Interviewer: A tyrosine sits in a loop of our target, an ArsR-family DNA-binding transcriptional regulator from Microlunatus soli, and a nanobody is modelled against it.

The target sequence is: MTPAVADESASLARLARALSDPVRLRMLVALSESPAYPSDLADALKVSPSNMLDHLRHLRECGLVESVPGGVGSFVRLADLHLVTAVEELRNSAAFAVTTRNARSGDRPAGIADESVILAGSCG

The starting nanobody, numbered sequentially rather than by an antibody scheme, is: QVQLVQSGGGLVQAGGSLRLSCAASVRLGGHYIVGWYRQAPGKQRELVADIIGAGSTNYADSGKGRFTISRDNAKNTVYLQMNRLKPEDTAVYYCHAKNQYDPSEDAWGQGTQVTVSS

The two are predicted to dock like this:
């Protein structure tokens, strides 16, 4: 396996793990629509300020978000435009699949994954 | 090339209100941060307020509680509502738009004089 392919696989795995977490998924979706100040993001997602900062630290350590100085504080954004596009395209694909399934079967999704692993200070 | 055209300044008595407008020549996506800055004579240009995306806002202390920034995406326009104006708010006000993913898309408006008489 070439180094370029190995790097790409690791990057995709980091993104996939972030997308699997319910709060971080909502954060990535919100940030794909626009950057935001952490306090506004916490309010929008109904997450405590300290919990939001922990999630942001995790995403920053994974290279998925970054903080940028604003005028009087820092706002957060997705790390690059390709990630913005990727999250948007995943949303569009998931919305189509749900609409198609609901039109054909009407089944409810089963299973709620529990939060069985705590990622203490690392992306993984 | 993004062009920003400002309007709405002028002379007002202390305690009065003004609304500044900043119209963009192209559609500004959610990844633009748009802000209002001001520059009083002999002072550096300073941020007054900014708005990101659909409504994440931030305000400098000097205008907090008196100034409101808002955005009308249908009109491609950002507003600064200034209430309870004071003589120290006298300055040239500039709007600024910056694409967060393309630094070459950085634009300033032409400036609008706001004068608050006592």
């Amino acid at each position: 396996m070439t180094p370029a392919v190995a790097d790409e696989s690791a990057s995709l795995a980091r993104l996939a793990r972030a997308l699997s977490d319910p709060v971080r998924l909502r954060m990535l979706v919100a940030l794909s629509e626009s950057p935001a100040y952490p306090s506004d993001l916490a309010d929008a997602l109904k997450v405590s300020p300290s919990n939001m900062l922990d999630h942001l630290r995790h995403l920053r350590e994974c290279g998925l978000v970054e903080s940028v100085p604003g005028g009087v504080g820092s706002f957060v954004r997705l790390a690059d435009l390709h990630l913005v596009t990727a999250v948007e395209e995943l949303r569009n694909s998931a919305a189509f699949a749900v609409t198609t399934r609901n039109a054909r079967s009407g089944d409810r999704p089963a299973g709620i994954a529990d939060e069985s692993v705590i990622l203490a200070g690392s992306c993984g | 090339q993004v062009q920003l055209v400002q309007s709405g300044g002028g002379l007002v008595q202390a305690g009065g209100s003004l609304r500044l407008s900043c119209a963009a020549s192209v559609r500004l996506g959610g990844h633009y941060i748009v802000g209002w800055y001001r520059q009083a004579p002999g002072k550096q240009r300073e941020l007054v307020a900014d708005i990101i995306g659909a409504g994440s806002t931030n305000y400098a202390d000097s205008g907090k509680g008196r100034f409101t920034i808002s955005r009308d995406n249908a009109k491609n326009t950002v507003y600064l509502q200034m209430n309870r104006l004071k003589p120290e708010d006298t300055a040239v006000y500039y709007c600024h738009a910056k694409n967060q993913y393309d630094p070459s898309e950085d634009a300033w408006g032409q400036g609008t004089q706001v004068t608050v008489s006592s």

How do they meet?

Designer: Every structure and outcome here is computed, not measured. That tyrosine, the target's Y37, lies with P35 and F75 against the nanobody's CDR2. CDR3 reaches the target's R77 through V84, and CDR1 lies near its S32. Each trial substitutes nanobody residues in the baseline, the best design so far.

Interviewer: What happens with I52P in CDR2 plus Y101S in CDR3?

Designer: The pair ranks worse. Originally I52 rests against the target's P35, Y37 and F75, while Y101 covers its R77, L78, D80, L81 and V84 and hydrogen-bonds to the L78 backbone. The variant has no reliable placement. Proline constrains the backbone and serine gives up a broad ring, so either could be responsible.

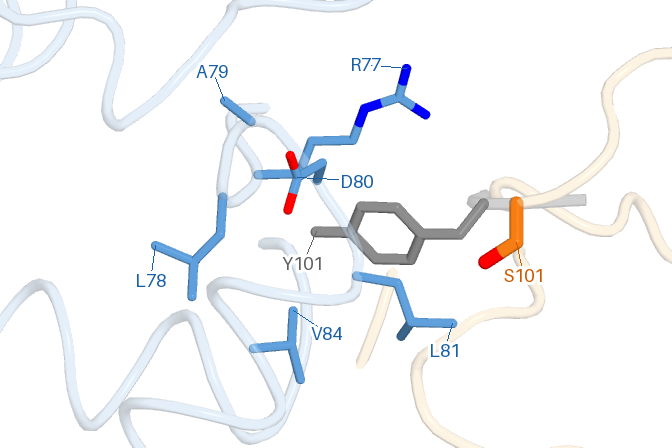
Y101S, laid onto the starting pose near the target's R77, L78, L81 and V84, with the old side chain gray, the new orange and target residues blue. Here and below, any dashes link polar atoms that lie close in one sampled model; the description keeps to bonds found in a majority of the models.

Interviewer: What about Y32E, in CDR1?

Designer: It ranks better and becomes the baseline. Neither side chain holds a steady contact with the target, so the effect is probably indirect. The nanobody's G30 gains a backbone hydrogen bond to the target's S34, its H31 meets P35 and its S56 meets A36. Its Q100 loses a side-chain hydrogen bond to the target's R77. The loops may be settling differently.

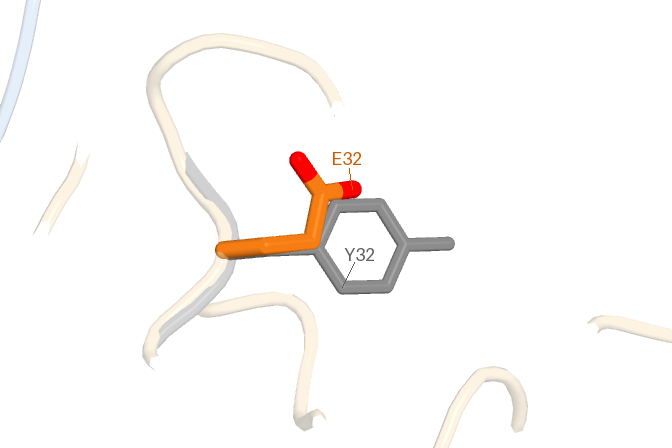
Y32E, with no target residue near enough to draw.

Interviewer: How does Q100L fare in CDR3?

Designer: Predicted binding is weaker. Glutamine touches the target's F75 and bonds through its own backbone to R77. Leucine touches P35, F75 and R77 but loses that bond, and the backbone bonds from the nanobody's G30 and T57 to the target's S34 and D40 go too. The added nonpolar contact apparently fails to compensate.

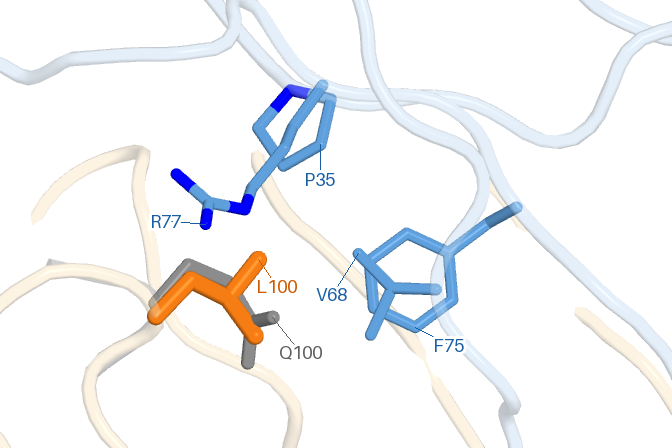
Q100L beside the target's P35, V68, F75 and R77.

Interviewer: And next door, N99L?

Designer: Predicted affinity decreases sharply. N99 has no steady target contact, yet with leucine the complex cannot be placed with confidence. Contacts don't explain this, though asparagine may help shape CDR3.

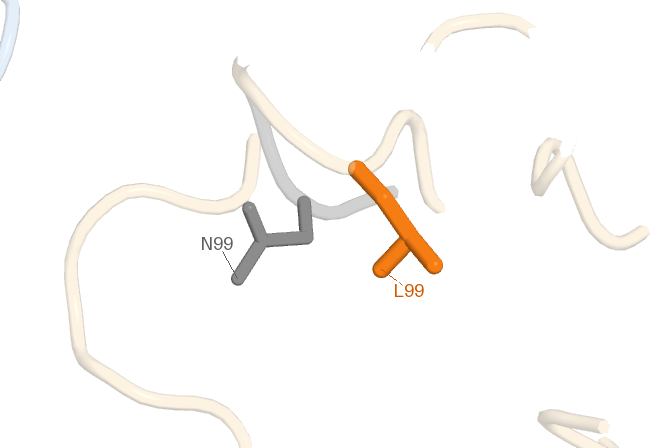
N99L, with no target residue close enough to show.

Interviewer: Suppose G30A in CDR1 is combined with Y101V.

Designer: That ranks far worse. The baseline has G30's backbone bond to the target's S34 and Y101's broad contact around L81, while the variant yields no dependable pose. Alanine restricts a flexible position, and valine lacks tyrosine's reach and hydroxyl, but this trial cannot separate the two effects.

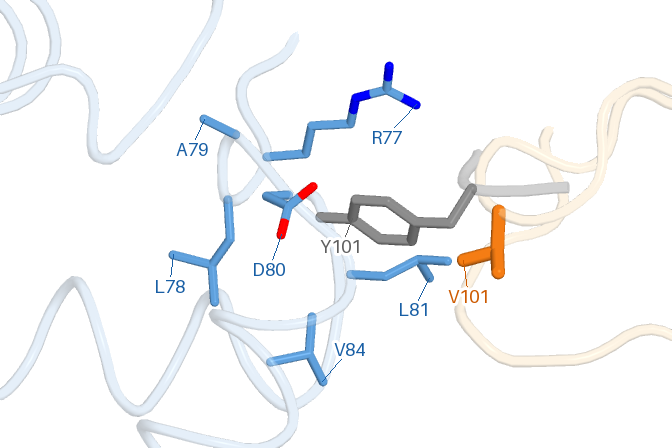
Y101V near the target's R77, L78, D80, L81 and V84.

Interviewer: What comes of H31N in CDR1 with N58A in CDR2?

Designer: Predicted affinity is about the same, and the baseline stays. H31 bonds to the target's S32 backbone and touches P35 and V84, whereas asparagine only grazes E33, S34 and P35. At nanobody position 58, alanine keeps contact with the target's Y37 and V72 but drops a bond to the V72 backbone. Either those bonds matter little, or the substitutions offset each other.

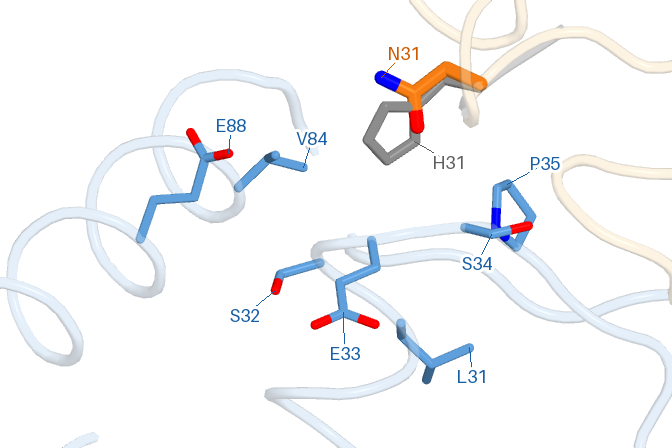
H31N among the target's S32, E33, S34, P35 and V84.

Interviewer: What does G53S do in CDR2?

Designer: It ranks worse. Glycine just brushes the target's S34, while serine hydrogen-bonds to it, and the nanobody's H31 now touches it too. But the nanobody's G30 loses its bond to S34, and its S56 loses both the target's A36 and a bond to the Y37 backbone. One new bond seems to come at the expense of the surrounding fit.

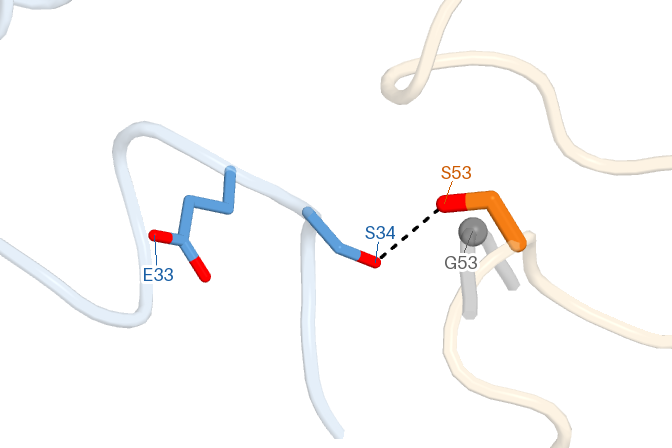
G53S next to the target's E33 and S34.

Interviewer: And G53H, at the same position?

Designer: Predicted binding is weaker here too. Histidine, like glycine, only skims the target's S34. The nanobody's S56 gains contact with Y37, but G30 and S56 suffer the same losses as with serine. Since a small and a large side chain cause similar disruption, I infer that this turn favors glycine's compactness or backbone freedom.

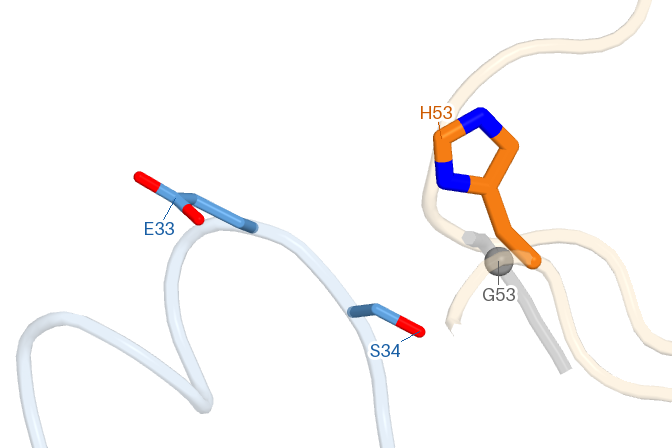
G53H next to the target's E33 and S34.

Interviewer: Back in CDR3, how does Q100M compare?

Designer: Predicted affinity decreases. Methionine keeps the target's F75 and adds P35, but the backbone bond to R77 disappears, as it does with leucine. Both nonpolar replacements may shift the loop enough to break a bond that the side chain itself does not make.

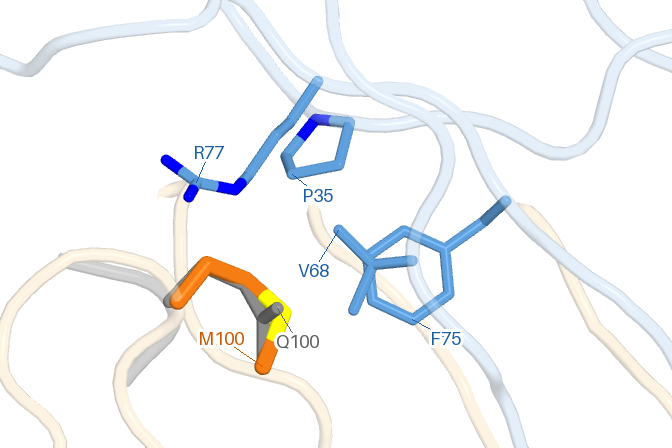
Q100M beside the target's P35, V68, F75 and R77.

Interviewer: What is the result of Y101P?

Designer: It ranks far worse. Tyrosine's spread from the target's R77 to V84, with its bond to L78, gives way to an uncertain pose. This substitution stands alone, so the position clearly matters, although proline could both remove contact and distort the loop.

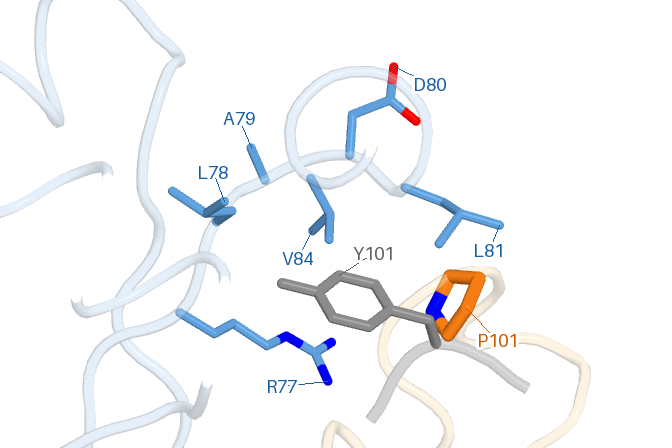
Y101P near the target's R77, L78, D80, L81 and V84.

Interviewer: And T57N in CDR2 together with Y101I?

Designer: Predicted binding is much weaker. In the baseline, T57's backbone bonds to the target's D40 and Y101 lies across the patch around L81. The variant has no trustworthy arrangement. Isoleucine is hydrophobic but offers neither a flat ring nor a hydroxyl, which may matter, though T57N could share the blame.

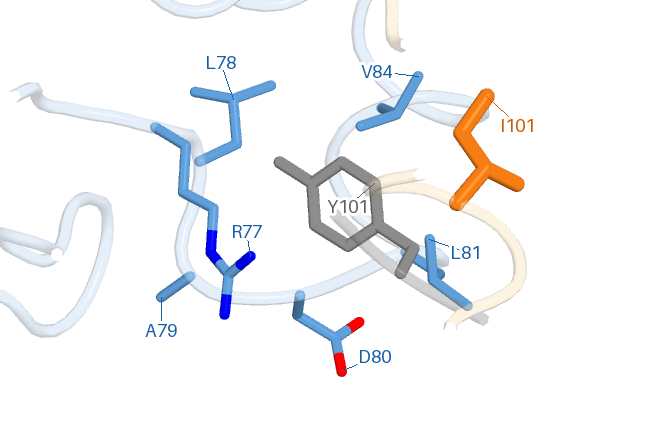
Y101I near the target's R77, L78, D80, L81 and V84.

Interviewer: How about H31W in CDR1?

Designer: The design ranks worse. Tryptophan keeps histidine's contacts with the target's P35 and V84 and spreads over S32, E33 and S34. However, the hydrogen bond to the S32 backbone is gone, as is the nanobody's G30 bond to S34. Asparagine also gives up the S32 bond, in a pair that ranks level, so bulk may be the greater problem.

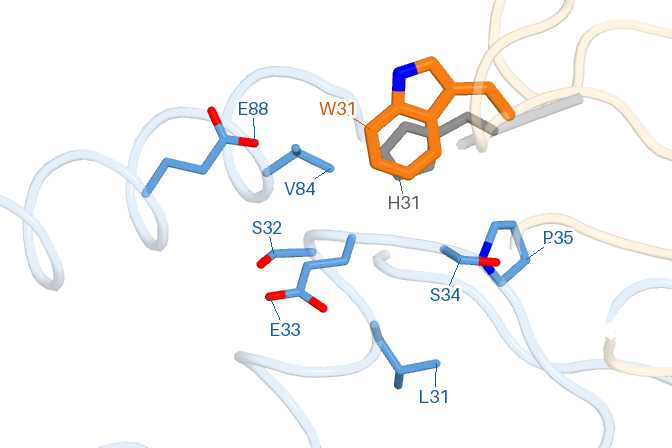
H31W among the target's S32, E33, S34, P35 and V84.

Interviewer: And its neighbor, with G30Y?

Designer: Predicted affinity decreases greatly. Glycine's backbone bonds to the target's S34, and with tyrosine no convincing pose emerges. The loop may need a shape or a close approach that glycine permits, which would also fit the earlier pair containing alanine.

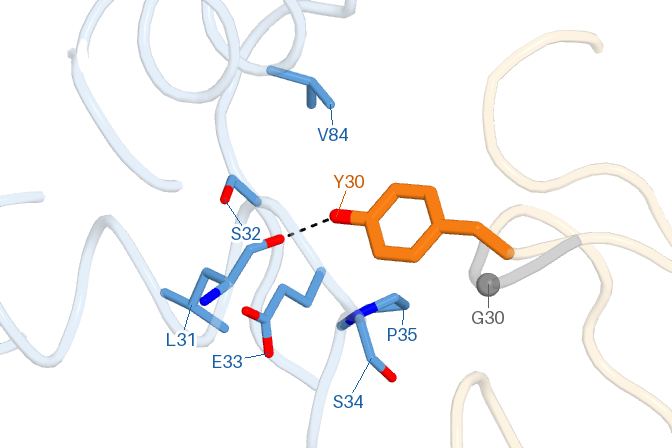
G30Y near the target's S32, E33, S34 and P35.

Interviewer: What happens with I33V in CDR1 and I52V in CDR2?

Designer: Predicted binding is stronger, and both join Y32E in the baseline. Each valine is a carbon smaller but keeps isoleucine's partners on the target: F75 for V33, and P35, Y37 and F75 for V52. The nanobody's Q100 gains side-chain contact with R77, while its G30 loses the bond to S34, so that bond is evidently dispensable. Smaller branched groups may seat more comfortably, but neither substitution can be credited alone.

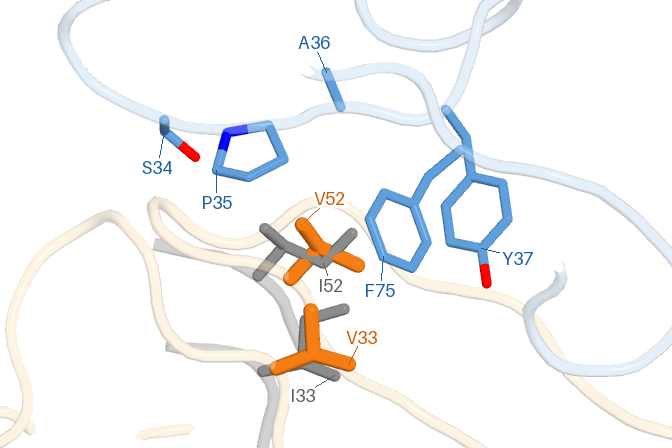
I52V and I33V with the target's P35, Y37 and F75.

Interviewer: How does N58G turn out in CDR2?

Designer: Predicted affinity increases, so it is carried forward. In this baseline asparagine leans on the target's Y37, whereas glycine only lightly meets Y37 and V72. Less contact does not explain a gain. Removing the side chain might relieve crowding or free the backbone, and the earlier level result with alanine, paired with H31N, cannot settle which.

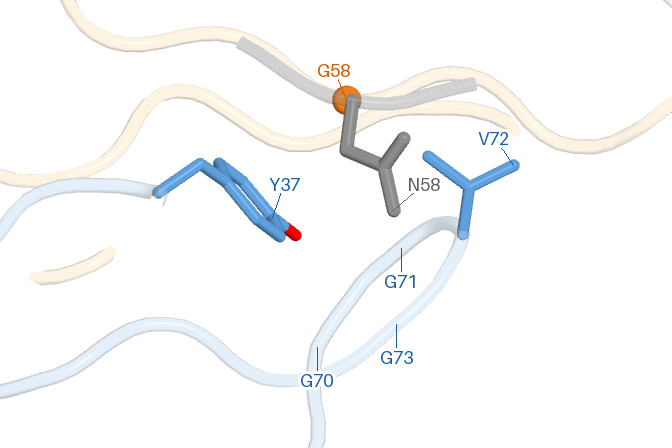
N58G beside the target's Y37, G71 and V72.

Interviewer: What about V33L in CDR1?

Designer: It ranks worse. Leucine touches the target's F75 just as valine does, but the nanobody's Q100 loses its side-chain contact with R77. That contact is also absent with isoleucine just before the valine pair, so a larger group here may nudge CDR3.

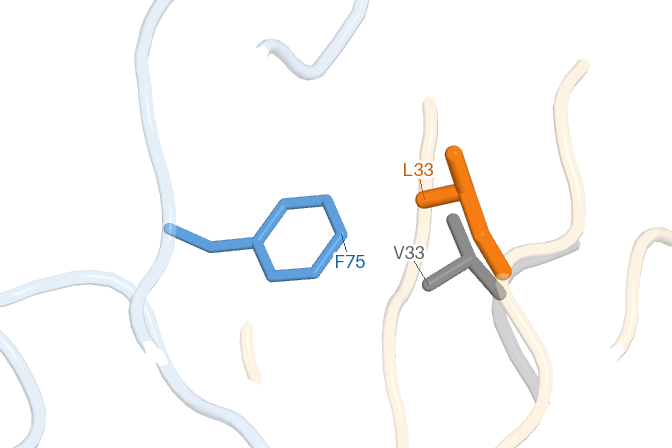
V33L against the target's F75.

Interviewer: And S104D, in CDR3?

Designer: Predicted binding is essentially unchanged, so the baseline keeps serine. Neither residue steadily touches the target, and the added charge finds no partner there. The nanobody's Q100 again loses side-chain contact with the target's R77, which cautions against making that contact the whole explanation for V33L.

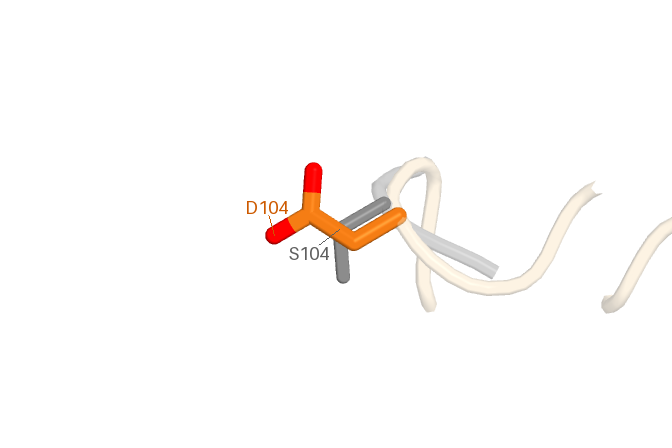
S104D, with no target residue within drawing range.

Interviewer: What does Y101G do?

Designer: It ranks far worse. Of tyrosine's whole patch on the target, glycine retains only a faint touch on L81. The nanobody's Q100 picks up a bond to the L78 backbone but lets go of F75. Together with the other replacements, this suggests that tyrosine anchors CDR3, its ring covering nonpolar surface while the residue also supplies a hydrogen bond.

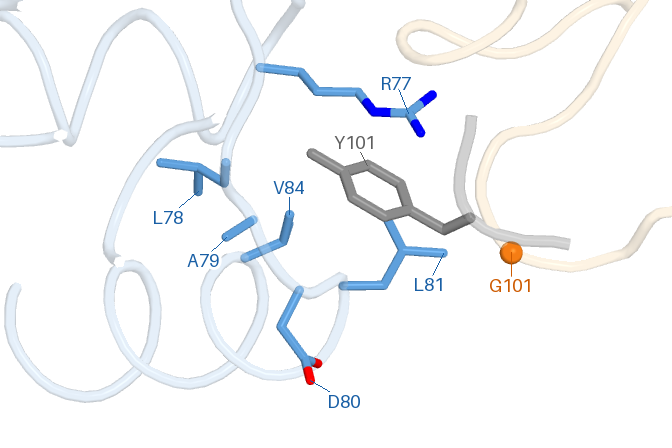
Y101G near the target's R77, L78, D80, L81 and V84.

Interviewer: Which design is best overall?

Designer: The one carrying Y32E, I33V, I52V and N58G. It ranks far better than the start, and its predicted interface is moderately confident.

Its sequence is: QVQLVQSGGGLVQAGGSLRLSCAASVRLGGHEVVGWYRQAPGKQRELVADIVGAGSTGYADSGKGRFTISRDNAKNTVYLQMNRLKPEDTAVYYCHAKNQYDPSEDAWGQGTQVTVSS

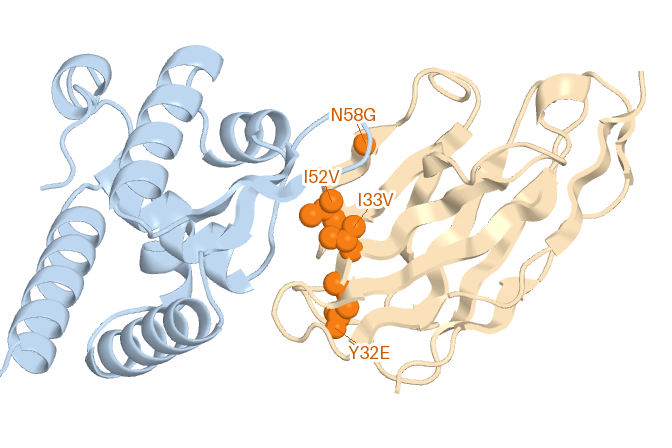
The whole final complex, with the target pale blue, the nanobody pale orange and the side chains that differ from the start as orange spheres.

Interviewer: So what does this target want from a binder?

Designer: The predictions favor a tyrosine at nanobody position 101, spanning the target's R77 to V84 and bonding to the L78 backbone. Beside it they favor Q100, touching the target's F75 with its backbone bonded to R77. The target's P35, Y37 and F75 suit compact hydrophobic side chains, with valines at nanobody positions 33 and 52 favored as a pair.

Polar contacts surround that core, although D50 and S56 of the nanobody are never varied. D50 bonds to the target's Y37 and G71 backbone, and S56 to its D40 and Y37 backbone. The nanobody's H31 bonds to the target's S32 backbone. The predictions also favor glycine at nanobody positions 30, 53 and 58, and E32 and N99 despite their lack of steady target contact.

They disfavor replacing the nanobody's Y101, putting leucine or methionine at 100, and adding bulk at 30, 31, 33 or 53. On this surface, extra contact often comes with lost hydrogen bonds nearby and weaker predicted binding.